Editing an antibody Fv against an isochorismatase-like protein

The target is an isochorismatase-like domain-containing protein from Bacillales.

Target sequence: MQRKTALLVIDVQVGIVEGPEIGPVFQKEDVLQTIKKLISTARSQSIPVVYVQDLDVAAQDSAEFQIHPEIAPLSDELVIRKKATDAFQLTELHKELQAREINHLAVVGCKTEYCVDTTCRRATTLGYDVTLVADAHSTTGNDVLSAERIIAHHNALLHGLDNVSGFVMVRHSGENVFEPTHDQYR

Starting Fv, numbered sequentially along each chain: VH: EVKLEESGAELVRPGASVTLSCAASGYVSGIIYMHWVKQPPVGGLEWIGTLDLHRLLIAYNQNFKGRATLTADKSSSTAYMELRSLTSEDSAVYYCTRIVLYLGLIEPDEDRYYWGQGTSVTVSS VL: DIQMTQSPSSLSASLGGKVTITCQSSQDISTSVGWYQHKPGKGPRLLIHYASTLQPDIPSRFSGSGSGRDYSFSISNLEPEDTATYYCLQDNGDLWTFGAGTKLELK

Co-folded model of the target and the binder:
Amino acid sequence: MQRKTALLVIDVQVGIVEGPEIGPVFQKEDVLQTIKKLISTARSQSIPVVYVQDLDVAAQDSAEFQIHPEIAPLSDELVIRKKATDAFQLTELHKELQAREINHLAVVGCKTEYCVDTTCRRATTLGYDVTLVADAHSTTGNDVLSAERIIAHHNALLHGLDNVSGFVMVRHSGENVFEPTHDQYR
Amino acid sequence: EVKLEESGAELVRPGASVTLSCAASGYVSGIIYMHWVKQPPVGGLEWIGTLDLHRLLIAYNQNFKGRATLTADKSSSTAYMELRSLTSEDSAVYYCTRIVLYLGLIEPDEDRYYWGQGTSVTVSS
Amino acid sequence: DIQMTQSPSSLSASLGGKVTITCQSSQDISTSVGWYQHKPGKGPRLLIHYASTLQPDIPSRFSGSGSGRDYSFSISNLEPEDTATYYCLQDNGDLWTFGAGTKLELK
Repeated sequence: MQRKTALLVIDVQVGIVEGPEIGPVFQKEDVLQTIKKLISTARSQSIPVVYVQDLDVAAQDSAEFQIHPEIAPLSDELVIRKKATDAFQLTELHKELQAREINHLAVVGCKTEYCVDTTCRRATTLGYDVTLVADAHSTTGNDVLSAERIIAHHNALLHGLDNVSGFVMVRHSGENVFEPTHDQYR
Repeated sequence: EVKLEESGAELVRPGASVTLSCAASGYVSGIIYMHWVKQPPVGGLEWIGTLDLHRLLIAYNQNFKGRATLTADKSSSTAYMELRSLTSEDSAVYYCTRIVLYLGLIEPDEDRYYWGQGTSVTVSS
Repeated sequence: DIQMTQSPSSLSASLGGKVTITCQSSQDISTSVGWYQHKPGKGPRLLIHYASTLQPDIPSRFSGSGSGRDYSFSISNLEPEDTATYYCLQDNGDLWTFGAGTKLELK
């Protein structure tokens, strides 16, 4: 089967990354730099970069709503706006990916246990293989777990998560995350 | 300090099976990949297969598929390789290696790549 | 099914000199290349990962470069302990392919 990858950048918006209302996310500078590097690599290899923006982050005319300026999309890069935690729910994302013959997603973004988690799981039920980039997603803490523990937990939990038609592999940004390894384990 | 304790040298007959073990000592937090590599007396290194200790995902070199079986005991962090139907061509030094994918954003100071010293297998009639 | 073509198969060089070893992959592997040193009676030792990243405690006289399908590895200011066999390893994901190796001998 021919593997065709897109980089999916989930909700890397100023309000989530920087705060103060929603963010800041844990290690925001490091995570942004990692995502920025992955985007640059994807572009150099002609791998589509697809952005997701959550409409519930802030008013659309606010600075907080904007995709973080450090990783701003190019004019020809797809931006999907969503209201649900699941980036596929009631959006054109699946249709747009199918039109591009994409069957593998490298996933980065925010927040680890919300939109990143939900979208990774949904993608596998829709037939995508997923590479979650272990050091390219982040979140905030809650009353139960610190952000650091949430990130580590999700990397452990999602690795190998299998929905028959697709499964998640967790890999580090230093690897070639755009070349899927999934078929070696089938 | 993390070490890999490999099982000892083996002298076996053609047609027999051998099981090599590789135990990691010391605590390592992360997704642990155990790889097995063959070094024949003449020639270079050859990858046999990989086992993911976290989810027990296994990949094999096609040259060994059907003859090699990788298993693990997660509680003791020990990987095993069974090699069946041995011939003189299987006489070699076998290495295990451990590679760790760290789960968090903060990388520890520890080495991610650690190789055993090798286990000699001699197949003789 | 990635092939790694490593050359040369052997080298002879003088102390203080420089050598370069190359590997070409059968397809683009996007810097997923490690370089290993292997001495008799010891396990292989990783020197460089991701084509150019020097491992901790490895002297800076070791270096690597390359992208796409073409990769190189160099040792400058050669020392007696550099006598070894050197391998490139393609590790794109968990599927591994070694180059055939280069035996380095110092005169």

Every structure and outcome here is a model prediction, not an experimental result.

The first candidate, heavy L103D, is predicted to hurt binding badly. In the starting design, this CDR-H3 leucine rests against target A152, N155 and A156, and its backbone hydrogen-bonds to N155. With aspartate, the Fv cannot be placed reliably on the target. A likely reason is that two alanines offer a charged group nothing to replace the water it must shed.

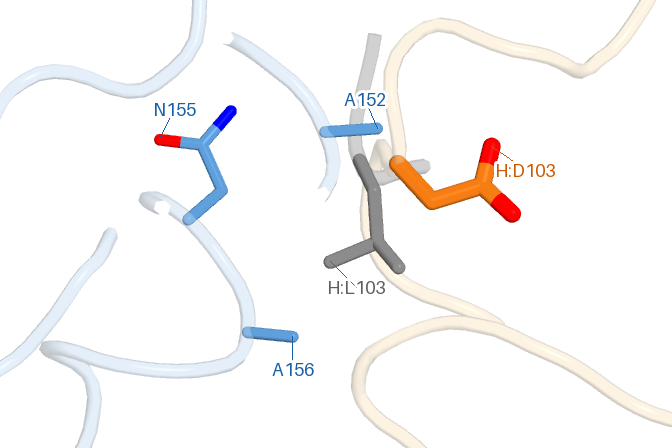
Heavy L103D beside target A152, N155 and A156, with the old side chain gray, the new one orange and target residues blue. Here and below, any dashes link polar atoms that lie close in one sampled model; a bond that most other predictions lack is treated as absent in the text.

The heavy L101Y variant looks, in the model, like a far worse binder than the starting design. This CDR-H3 leucine lies against target V170, R171 and H172. Tyrosine brings both a ring and a polar hydroxyl, and the predicted docking becomes too uncertain to show which causes the trouble.

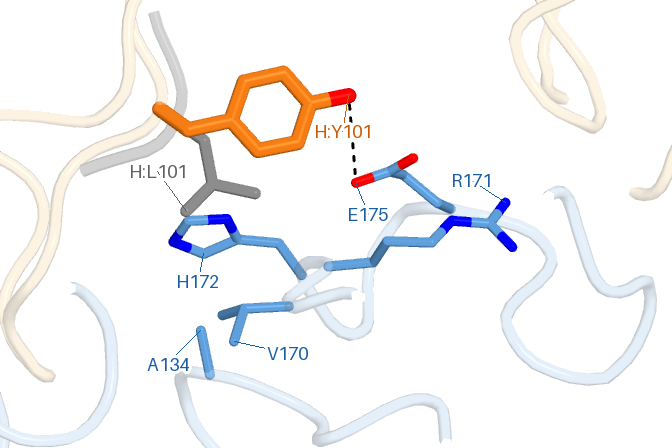
Heavy L101Y with target A134, V170, R171, H172 and E175.

With light S32Q, the Fv is expected to grip about as tightly as before. The CDR-L1 serine only grazes target N176, whereas the longer glutamine reaches E175 and N176 and hydrogen-bonds to the N176 backbone. Meanwhile, light S30 loses its hydrogen bond to target Q45 and its contact with N176. Gains and losses may simply cancel, and the edit is dropped.

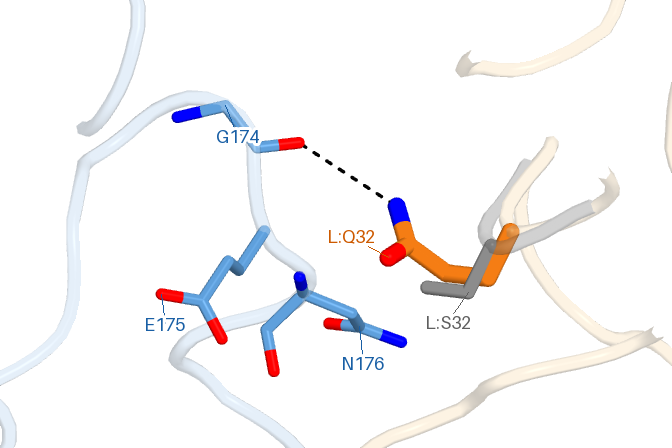
Light S32Q with target G174, E175 and N176.

Heavy L103V is predicted to weaken binding. Valine keeps the backbone hydrogen bond to target N155 and still touches A152 and N155, but no longer reaches A156. Together with the aspartate result, this suggests that the site needs both nonpolar character and leucine's length.

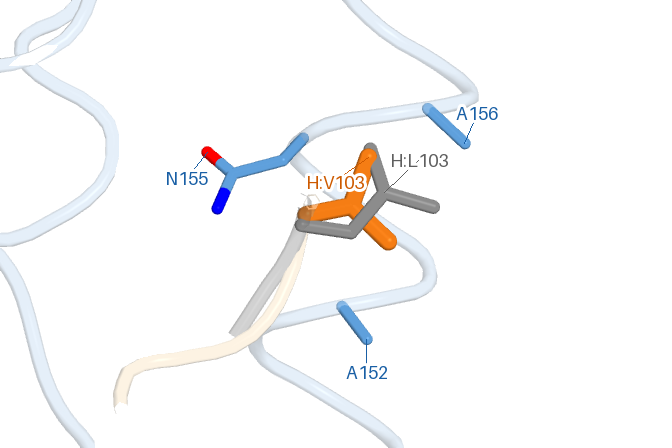
Heavy L103V with target A152, N155 and A156.

Heavy Y33R gives a much poorer predicted binder than the starting design. The CDR-H1 tyrosine makes only light contact with target H159, M169, V170 and Y185, yet replacing it leaves no dependable model of the complex. These largely nonpolar surroundings may suit a ring better than a long, charged side chain.

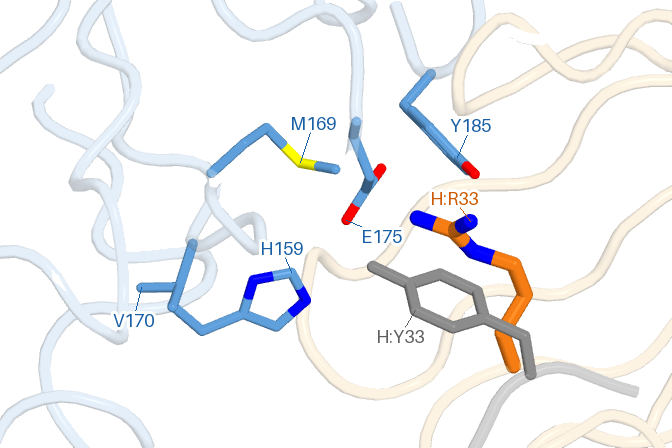
Heavy Y33R, laid onto the earlier design's pose, with target H159, M169, V170, E175 and Y185.

Once heavy I58W is made, the modelled grip is far looser. Both isoleucine and tryptophan merely brush target Q184 and Y185 from CDR-H2. Elsewhere, heavy A59 loses contact with target Q184, and light S30 loses its hydrogen bond to target Q45. The bulky ring may shift the Fv, but these changes do not fully explain so large a drop.

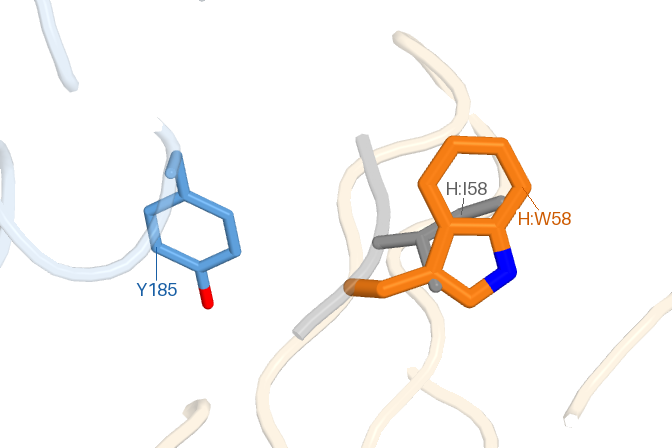
Heavy I58W with target Y185.

Heavy D52S is predicted to cost a great deal of binding. The CDR-H2 aspartate hydrogen-bonds to target H159, and with serine the model settles on no trustworthy arrangement. Serine can form hydrogen bonds too, but it probably lacks the reach or negative charge that this histidine favors.

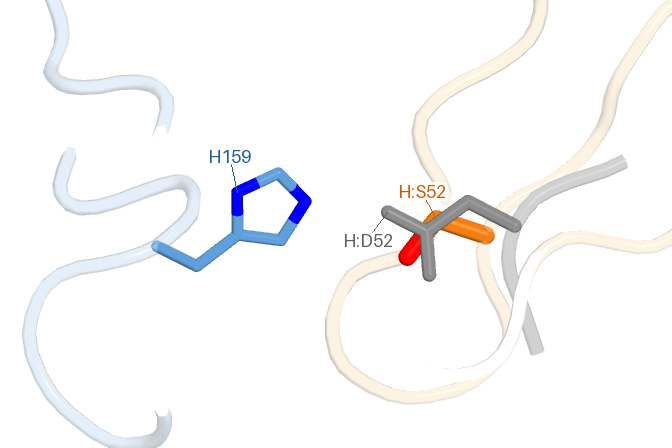
Heavy D52S with target H159.

The heavy L101F variant looks, by prediction, like a better binder than the starting design. Phenylalanine keeps leucine's contacts with target V170, R171 and H172 and adds A134, while heavy Y33 gains a hydrogen bond to target H159. The broad ring seems to fill the site more fully. Tyrosine differs only by its hydroxyl, so that group was probably the earlier problem. This becomes the best design so far.

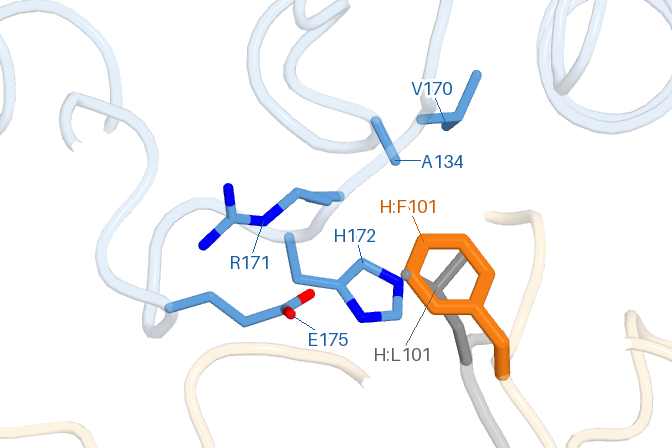
Heavy L101F with target A134, V170, R171, H172 and E175.

With heavy I31Y/Y33H/T50F, the Fv is expected to hold on far more loosely than the best design so far. Before the edits, heavy I31 leans on target H159, heavy Y33 hydrogen-bonds to it, and heavy T50 skims target Y185. Afterward, the binding geometry is unresolved. Larger side chains at 31 and 50 could crowd the interface, and histidine at 33 could miss the hydrogen bond, but no edit can be singled out.

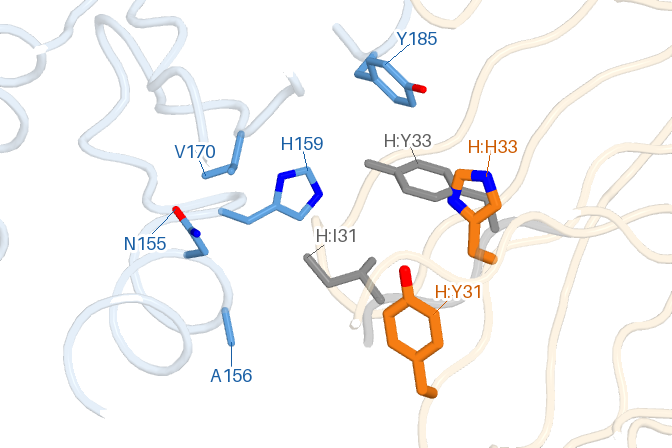
Heavy I31Y/Y33H, laid onto the earlier design's pose, with target N155, A156, H159, V170 and Y185.

Heavy F101Y/Y102F with light Y50F sharply weakens predicted binding. In the best design so far, heavy F101 fills the site by target V170, heavy Y102 touches target H172 and bonds to it through its backbone, and light Y50 lies against target G174 and E175. The edited Fv has no reliable placement. Tyrosine at heavy 101 already fared badly alone and could account for this, leaving the other edits unjudged.

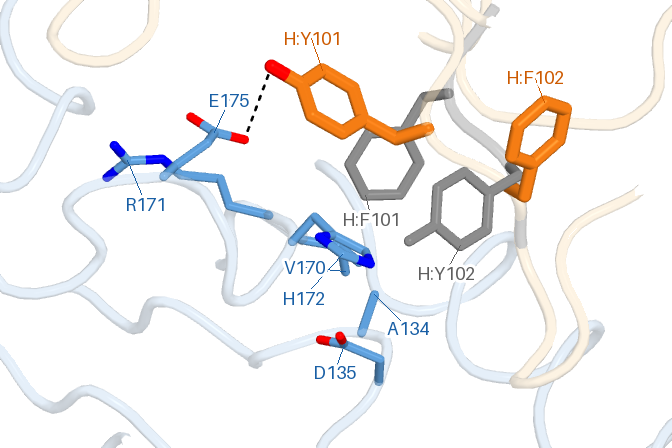
Heavy F101Y/Y102F with target A134, D135, V170, R171, H172 and E175.

The heavy D52K variant comes out as a far weaker predicted binder than the best design so far. It replaces the carboxylate that bonds to target H159 with a long, positive side chain, and the docking again becomes uncertain. With serine also faring poorly, the simplest inference is that H159 favors a short, acidic partner here.

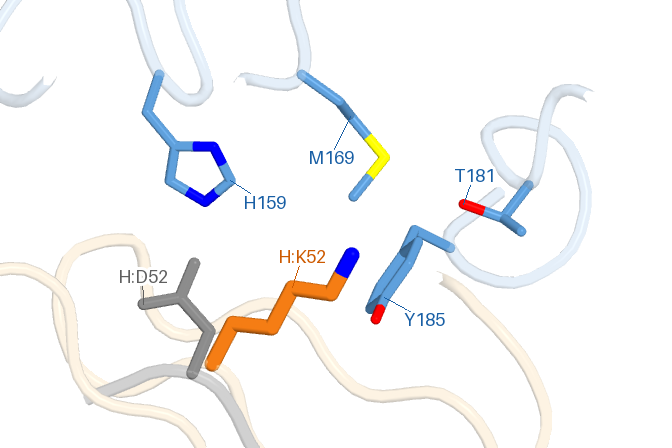
Heavy D52K, laid onto the earlier design's pose, with target H159, M169, T181 and Y185.

Once light G93S is made, the Fv is predicted to grip more tightly than the best design so far. The CDR-L3 glycine hardly meets target R171 and E175, whereas serine hydrogen-bonds to E175 through both backbone and side chain. A small hydroxyl is a natural partner for glutamate, which may explain the gain. In addition, light D28 touches and hydrogen-bonds to target Q45, and light S32 meets target E175, although light S30 slips off target N176. The edit is carried forward alongside heavy L101F.

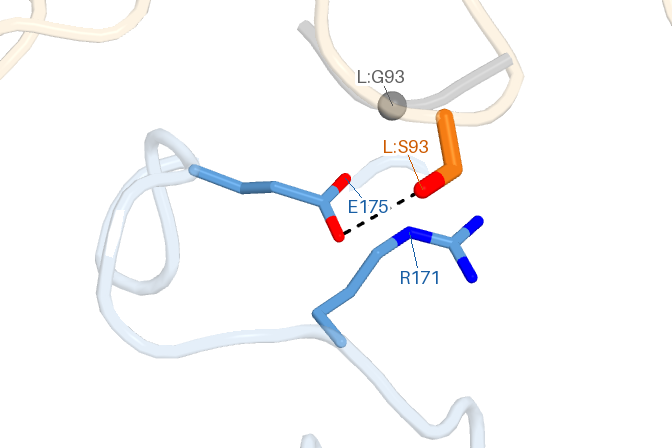
Light G93S with target R171 and E175.

Heavy R55K/I99R with light N92Q is predicted to help binding. In CDR-H2, lysine preserves arginine's hydrogen bonds to the backbone of target L157 and H159, and its contacts with H159 and G160. In CDR-L3, glutamine keeps asparagine's bond to the target N176 backbone and also nestles against that residue. Heavy I99 had no lasting target contact, and its replacement sits near target R171, a pairing of like charges that would normally be unfavorable.

Elsewhere, heavy L57 gains target F167, and light S30 touches target N176 and bonds to the G174 backbone. Heavy H54 loses its packing against target A156, and light D28 lets go of target Q45. No single edit can take the credit, and all three join the best design so far.

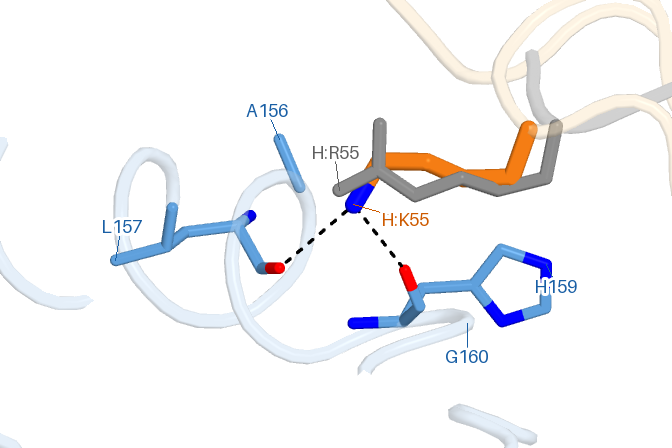
Heavy R55K with target A156, L157, H159 and G160.

The heavy Y102H variant looks, in the model, neither better nor worse than the best design so far. The backbone hydrogen bond to target H172 survives, but tyrosine's packing against it goes. Around target R171, heavy Y33 loses a hydrogen bond and light D94 a salt bridge, while light S93 gains contact and the like-charge pairing with heavy R99 disappears. These changes may offset one another, and tyrosine stays.

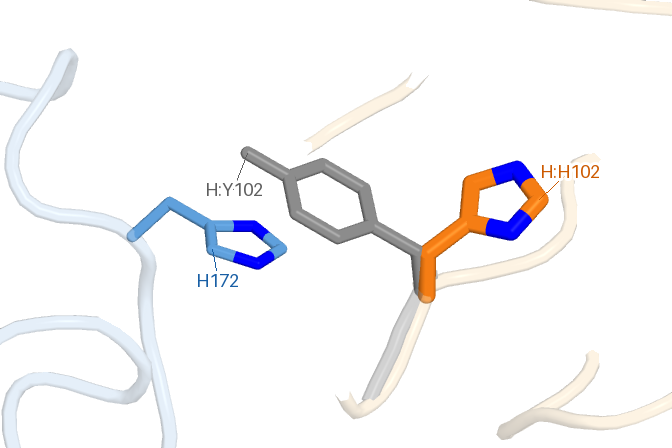
Heavy Y102H with target H172.

The best design overall carries heavy R55K/I99R/L101F and light N92Q/G93S. It is predicted to bind far better than the starting design, with a confidently modelled interface.

Final sequence: VH: EVKLEESGAELVRPGASVTLSCAASGYVSGIIYMHWVKQPPVGGLEWIGTLDLHKLLIAYNQNFKGRATLTADKSSSTAYMELRSLTSEDSAVYYCTRRVFYLGLIEPDEDRYYWGQGTSVTVSS VL: DIQMTQSPSSLSASLGGKVTITCQSSQDISTSVGWYQHKPGKGPRLLIHYASTLQPDIPSRFSGSGSGRDYSFSISNLEPEDTATYYCLQDQSDLWTFGAGTKLELK

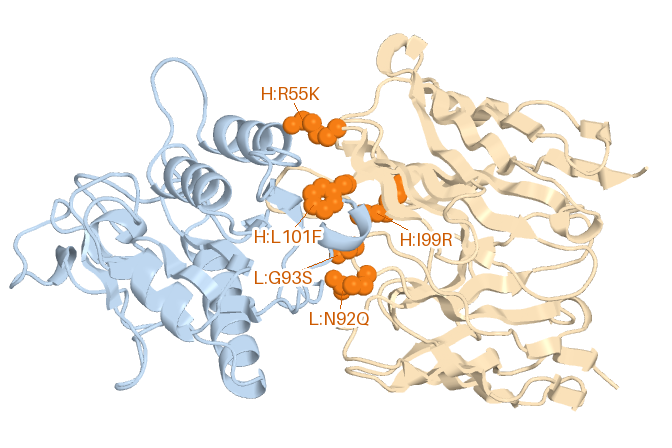
The final complex, with the target pale blue, the binder pale orange and side chains that differ from the start as orange spheres.

The predictions favor nonpolar side chains of the right size in CDR-H3: phenylalanine at heavy 101 against target A134 and V170 to H172, and leucine at heavy 103 against target A152, N155 and A156. Heavy L105, never edited, covers target F26, Q27, V31, D135 and I151. Around target H159, they favor aspartate at heavy 52 and tyrosine at heavy 33, with either lysine or arginine at heavy 55 able to bond to the target backbone. On the light chain, they favor serine at 93 for target E175, while an amide at 92 reaches target N176 and D94 pairs with target R171. Heavy 102, which bonds through its backbone, accepts tyrosine or histidine.

The changes to avoid, according to the predictions, are tyrosine at heavy 101, an acidic or shorter side chain at heavy 103, loss of the acid at heavy 52, arginine at heavy 33 and tryptophan at heavy 58.